The surface of acyl carrier protein that this antibody Fv covers is mostly helical, with adjoining loops. Exposed leucine, valine and methionine side chains form a hydrophobic patch, bordered by small polar residues and many aspartates and glutamates.

Target sequence: MSIEERVKKIIVEQLGVKEEDVKPEASFVEDLGADSLDTVELVMALEEEFDIEIPDEEAEKITTVQSAIDYVQNNQ

Starting Fv: VH: QVQLQQSGPELVKPGASVKMSCKASGYDSRHSVLGWVKQRTGQGLEWIGEIITILNQIYYNEKFKDKATLTADKSSNTAYMQLSSLTSEDSAVYFCARQVLSRRRISEYWGQGTTVTVSS VL: DIELTQSPASLSASVGETVTITCRASGNVKNSLAWYQQKQGKSPQLLVYKTSILADGVPSRFSGSGSGTQYSLKINSLQPEDFGSYYCQHRVRPSTVTFGGGTKLEIK

This is the structural model for those sequences.
């Protein structure tokens, strides 16, 4: 699976949203309904899936579907 | 075994400020949310705000944004809440609580509470 | 802002009975609904989160259900340690976390 597909799968699973709602511009909090626990869980799931550790200052910038994809693509 | 130890009771005068602490023992708090809750005698629970550790984000209940200030010291694994401009309405027990995530499970730990009494 | 209305405000029941506590939200909380138990003089304890997921160590006699604006906590075969206060909480967004007014469960 592509990085994009793997990231989207994580988002669907962690947030319990429909795949069709996981658009590049969608905000996790505002559009996909993430709460505080969801945002921590999402960051943790990305770190585990891609075997990376996301620095706190970078994690706070991961606010949309595309920003999560971009971060993972640029930090493999 | 995670424990949250809160600072002791406070007796303060109206108009003063108080700063209380919540120290976690025995683990790294990277994947956690630390929240604060108010409970007045005989009343329900009110969420004050929370710190999302890994995101370095602090969120407040609108009712408390001008009353409470949340901070954390990662090196000592201690969180703080300062309450300002105290009135009798601020007399309550204040709890800290920490949700810790591991493999899509949560564990939630609560401090014993800090009693604040505002009297003249 | 989404308010939570719990009912009943108080409830008397005997050991061995099954009870249901309800929480009605003024808006859709998207299954981000939790239940807490608080015994007299103690800290609250998480029972259920995300509507129906039991917290670690919580007995299976507790169950949560619901969707949209209507949610329930069911306690099968009440035990003496189950008496106390129960609160629902929503966490739809980080800045909008709210507790319900509570339900006091007393021994009949």

Binder residues carry the prefix H: for the heavy chain or L: for the light chain, and target residues have no prefix. Numbering is sequential along each chain. All structures and binding outcomes here are computed, not measured. Each mutant makes one change to the parent sequence, meaning the best design so far.

## Mutant 1: L:R91Y

Set against the parent sequence, L:R91Y is predicted to be a weaker binder. The original arginine, in CDR-L3, only grazes D35, and the mutant cannot be placed reliably. A positive charge near this acidic residue may help even without close contact, but that is an inference. L:R91 stays.

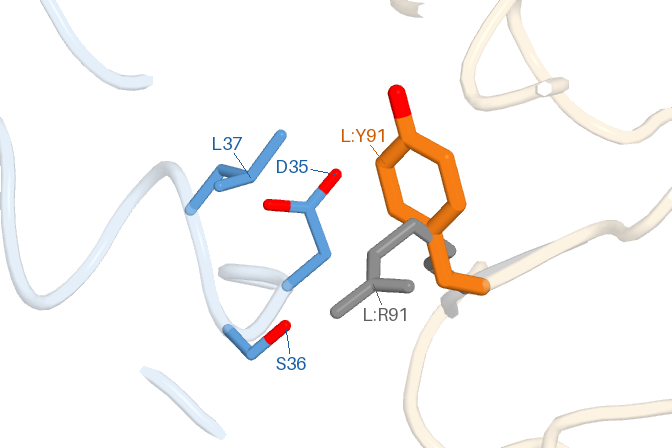
L:R91Y beside D35, S36 and L37, with the old side chain in gray, the new one in orange and target residues in blue. In every panel, a dashed line is a polar contact in that particular model; the text goes by what most predictions agree on, which may be fewer bonds.

## Mutant 2: H:L101V

Taken alone, H:L101V is predicted to make the Fv bind more tightly than the parent sequence. Leucine at this CDR-H3 position rests against L37, V40, E41 and M44. The shorter valine keeps all but L37, which H:Q99 now contacts. A smaller hydrophobic side chain may let the loop settle better over the patch. The change is carried forward.

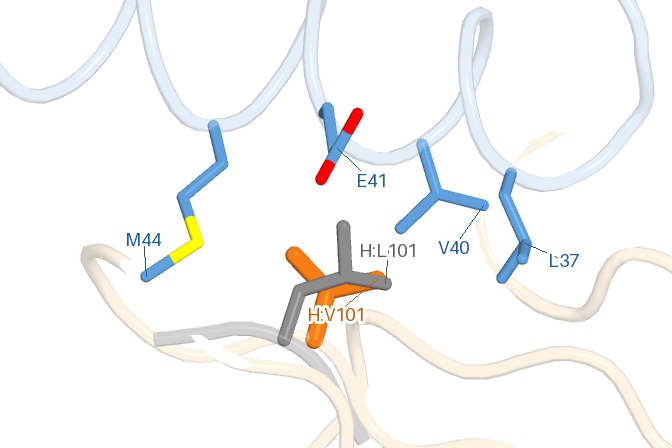
H:L101V with target residues L37, V40, E41 and M44.

## Mutant 3: H:H31L

H:H31L is a step back from the parent sequence in modelled binding. The CDR-H1 histidine lies against V40 and M44 while hydrogen bonding to E47. The mutant's geometry is uncertain, but leucine has no polar group to make that bond, a plausible reason for the loss. Histidine remains.

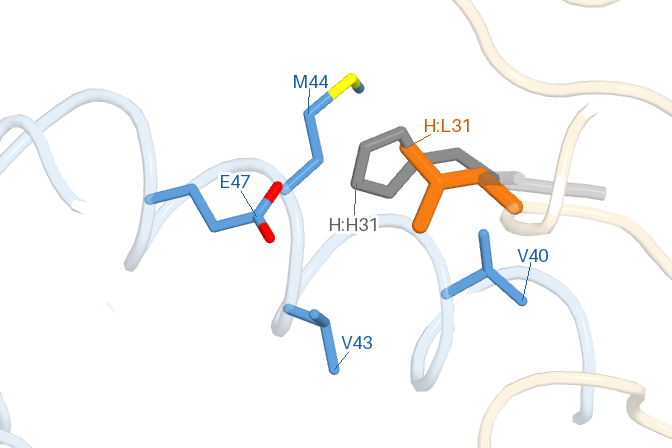
H:H31L with target residues V40, V43, M44 and E47.

## Mutant 4: L:S32M

Once L:S32M is made, the predicted interaction is weakened. Serine in CDR-L1 makes only glancing contact with D35. Methionine packs against that aspartate, and L:R91 gains a salt bridge to it. These added contacts do not explain the decline, so a fuller interface need not be a better one. The change is dropped.

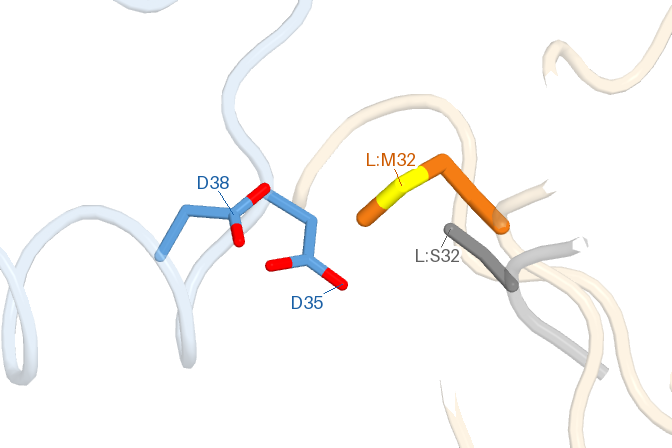
L:S32M with target residues D35 and D38.

## Mutant 5: H:R30D

The affinity of H:R30D is estimated to be far lower than that of the parent sequence. This CDR-H1 arginine forms salt bridges with E47 and D56 and a hydrogen bond to the backbone of target I54. No dependable structure emerges for the mutant, but aspartate would bring a negative charge toward those carboxylates, probably turning attraction into repulsion. Arginine is kept.

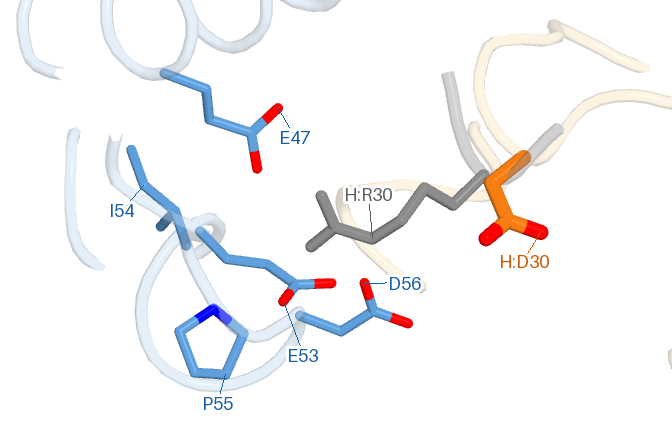
H:R30D with target residues E47, E53, I54, P55 and D56.

## Mutant 6: H:T53S

H:T53S and the parent sequence are about tied in predicted binding. Threonine in CDR-H2 just brushes D56, and serine makes no consistent target contact. The methyl group that distinguishes them seems to contribute little. With no gain, the parent sequence keeps threonine.

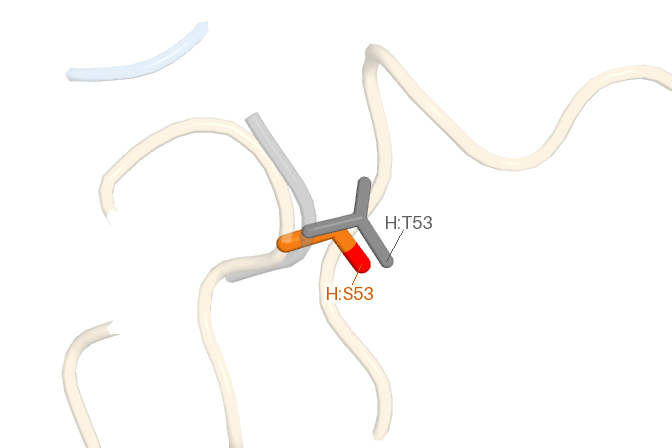
H:T53S, with no target residue near enough to be drawn.

## Mutant 7: H:R30W

Compared with the parent sequence, H:R30W is modelled as a much weaker binder. Tryptophan is large and can donate a hydrogen bond, but it cannot reproduce arginine's salt bridges to E47 and D56. Its placement is unresolved, yet the result suggests that losing the positive charge is costly even without reversing it. The change is discarded.

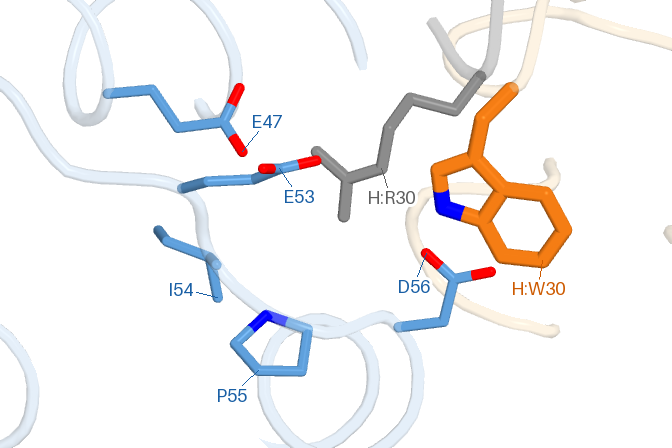
H:R30W laid onto the parent's pose, with target residues E47, E53, I54, P55 and D56.

## Mutant 8: H:I52N

On its own, H:I52N is expected to loosen binding relative to the parent sequence. Isoleucine in CDR-H2 sits against S36, whereas asparagine hydrogen bonds to the S36 backbone and to T39. An amide must shed water to enter an interface, and the new bonds may not repay both that cost and the lost packing. H:I52 stays.

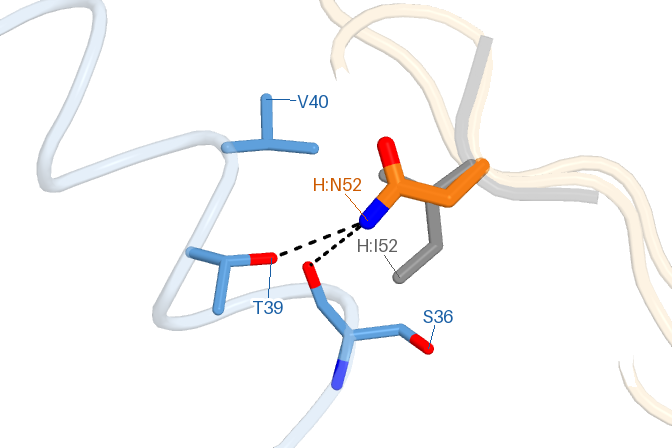
H:I52N with target residues S36, T39 and V40.

## Mutant 9: H:I54L

H:I54L improves on the parent sequence in computed binding. Isoleucine at this CDR-H2 position contacts V43, while leucine keeps that contact and also reaches D56 and A59. Because the side chains are isomers, the gain probably comes from shape: branching farther from the backbone appears to suit this surface. The change joins H:L101V in the parent sequence.

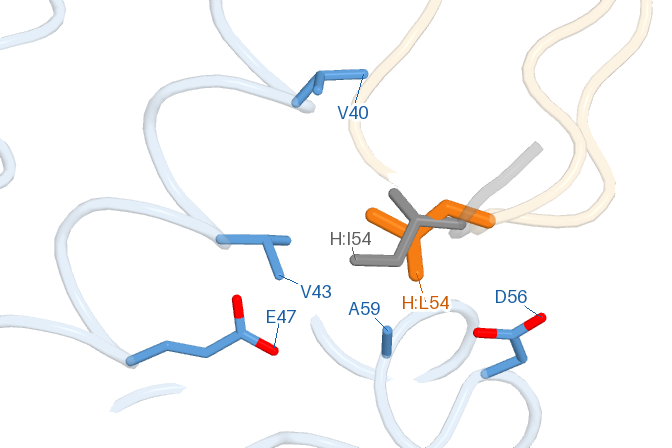
H:I54L with target residues V40, V43, E47, D56 and A59.

## Mutant 10: H:I106L

With H:I106L in place, the modelled interaction is weaker than in the parent sequence. The CDR-H3 isoleucine touches L37 and E41, but leucine retains only L37, which may account for the loss. The same swap that extends packing at H:54 narrows it here, so branching has to be judged site by site. Isoleucine is retained.

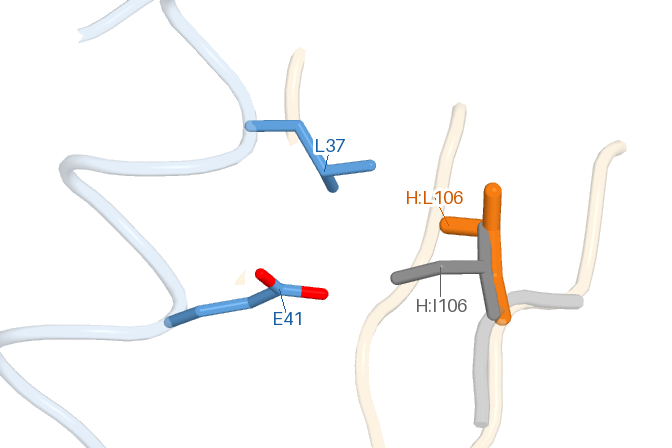
H:I106L with target residues L37 and E41.

## Mutant 11: L:P94G

The estimated affinity of L:P94G is lower than that of the parent sequence. Proline in CDR-L3 nestles against V29 and D35. Glycine merely skims V29 and A34, and elsewhere H:N56 loses its packing against E60. Removing the ring takes away contact surface and probably makes the loop more flexible. Proline stays.

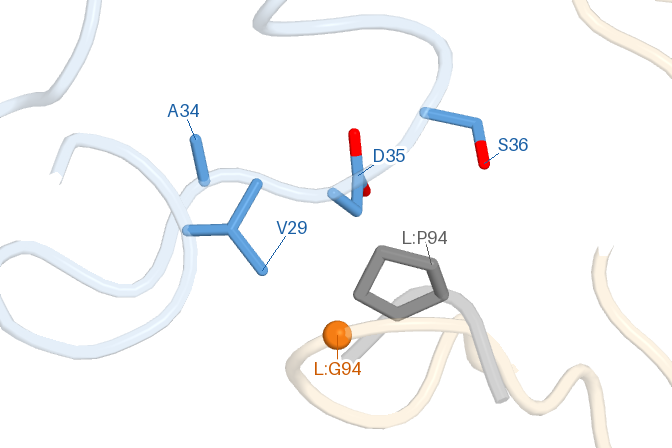
L:P94G with target residues V29, A34, D35 and S36.

## Mutant 12: H:E50Q

Between H:E50Q and the parent sequence, predicted binding favors the parent by a wide margin. Glutamate in CDR-H2 hydrogen bonds to S36, as does glutamine, and L:P94 gains contact with that serine. The contacts alone do not explain so large a loss. One possibility is that a charged carboxylate accepts a stronger hydrogen bond than a neutral amide. Glutamate is kept.

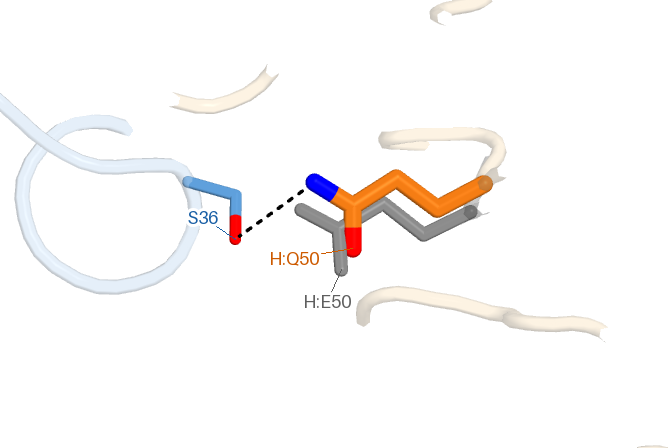
H:E50Q with target residue S36.

## Mutant 13: H:R30Y

Set beside the parent sequence, H:R30Y is a far weaker binder in the prediction. Its contacts cannot be assigned with confidence, but tyrosine's hydroxyl offers no positive charge to pair with E47 and D56. Aspartate and tryptophan also lack that charge, which suggests a common cause. H:R30 remains.

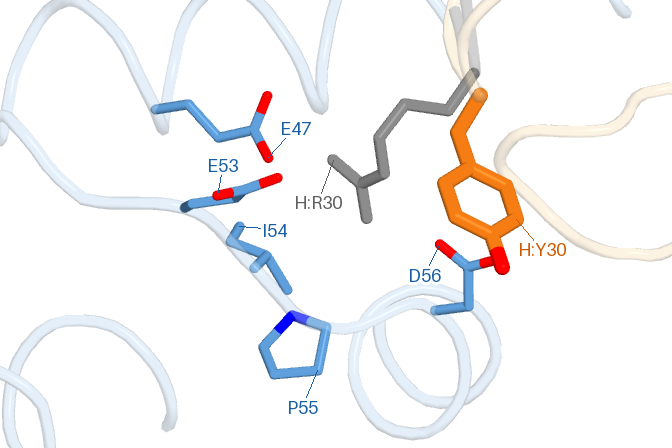
H:R30Y laid onto the parent's pose, with target residues E47, E53, I54, P55 and D56.

## Mutant 14: H:H31N

By itself, H:H31N is expected to give looser binding than the parent sequence. Asparagine keeps histidine's contact with M44 but loses both the packing against V40 and the hydrogen bond to E47. Polarity alone seems insufficient, perhaps because this side chain is too small to span the site. The change is not kept.

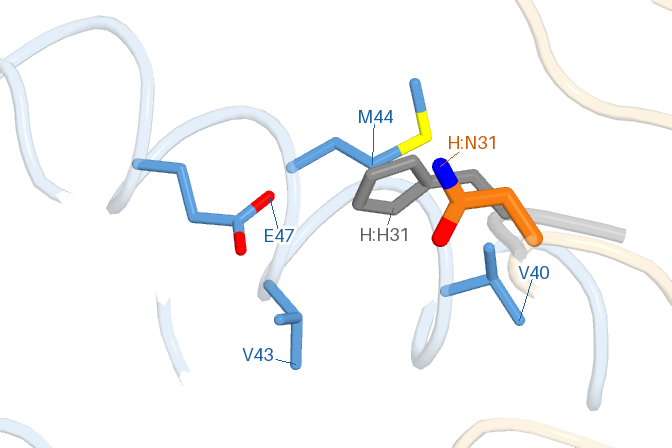
H:H31N with target residues V40, V43, M44 and E47.

## Mutant 15: H:H31Y

H:H31Y is an improvement on the parent sequence in predicted binding. Tyrosine preserves the contacts with V40 and M44 and the hydrogen bond to E47, and it adds packing against E47. Elsewhere, H:N56 loses a hydrogen bond to E60. Together with leucine and asparagine, this result suggests that the site prefers an aromatic ring that can also hydrogen bond. The change is carried forward.

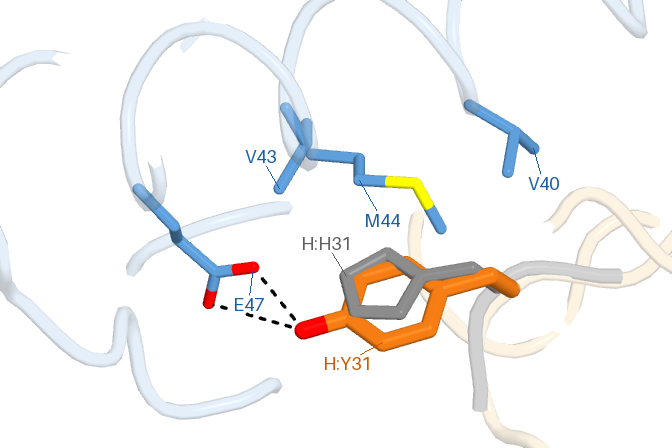
H:H31Y with target residues V40, V43, M44 and E47.

## The final design and what the target favors

The best design is H:H31Y/H:I54L/H:L101V. It is predicted to bind far better than the starting Fv, with moderate confidence in the modelled interface.

Final Fv: VH: QVQLQQSGPELVKPGASVKMSCKASGYDSRYSVLGWVKQRTGQGLEWIGEIITLLNQIYYNEKFKDKATLTADKSSNTAYMQLSSLTSEDSAVYFCARQVVSRRRISEYWGQGTTVTVSS VL: DIELTQSPASLSASVGETVTITCRASGNVKNSLAWYQQKQGKSPQLLVYKTSILADGVPSRFSGSGSGTQYSLKINSLQPEDFGSYYCQHRVRPSTVTFGGGTKLEIK

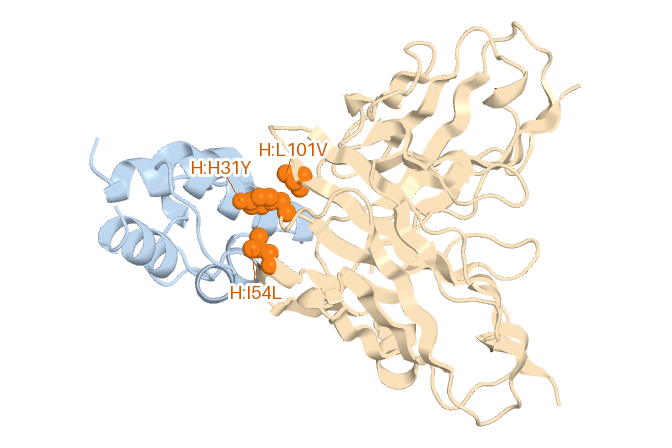
The whole final complex, with the target in pale blue, the binder in pale orange and side chains that differ from the start as orange spheres.

The predictions favor an interface carried mainly by the heavy chain. Over the hydrophobic patch, they prefer nonpolar side chains of particular shapes: valine at H:101, leucine at H:54 and isoleucine at H:106. Where that patch meets E47, they favor tyrosine at H:31, which combines packing with a hydrogen bond.

Along the polar border, they favor arginine at H:30 facing E47 and D56, glutamate at H:50 and isoleucine at H:52 beside S36, and proline at L:94 against V29 and D35. Near D35, arginine is preferred to tyrosine at L:91, and serine to methionine at L:32.

The changes most worth avoiding, by these predictions, are those that remove the charge of H:R30 or H:E50, so even an acidic target can call for an acidic binder residue. Smaller predicted penalties come with giving up the ring at H:31 or L:94, or trading packing for an amide at H:52.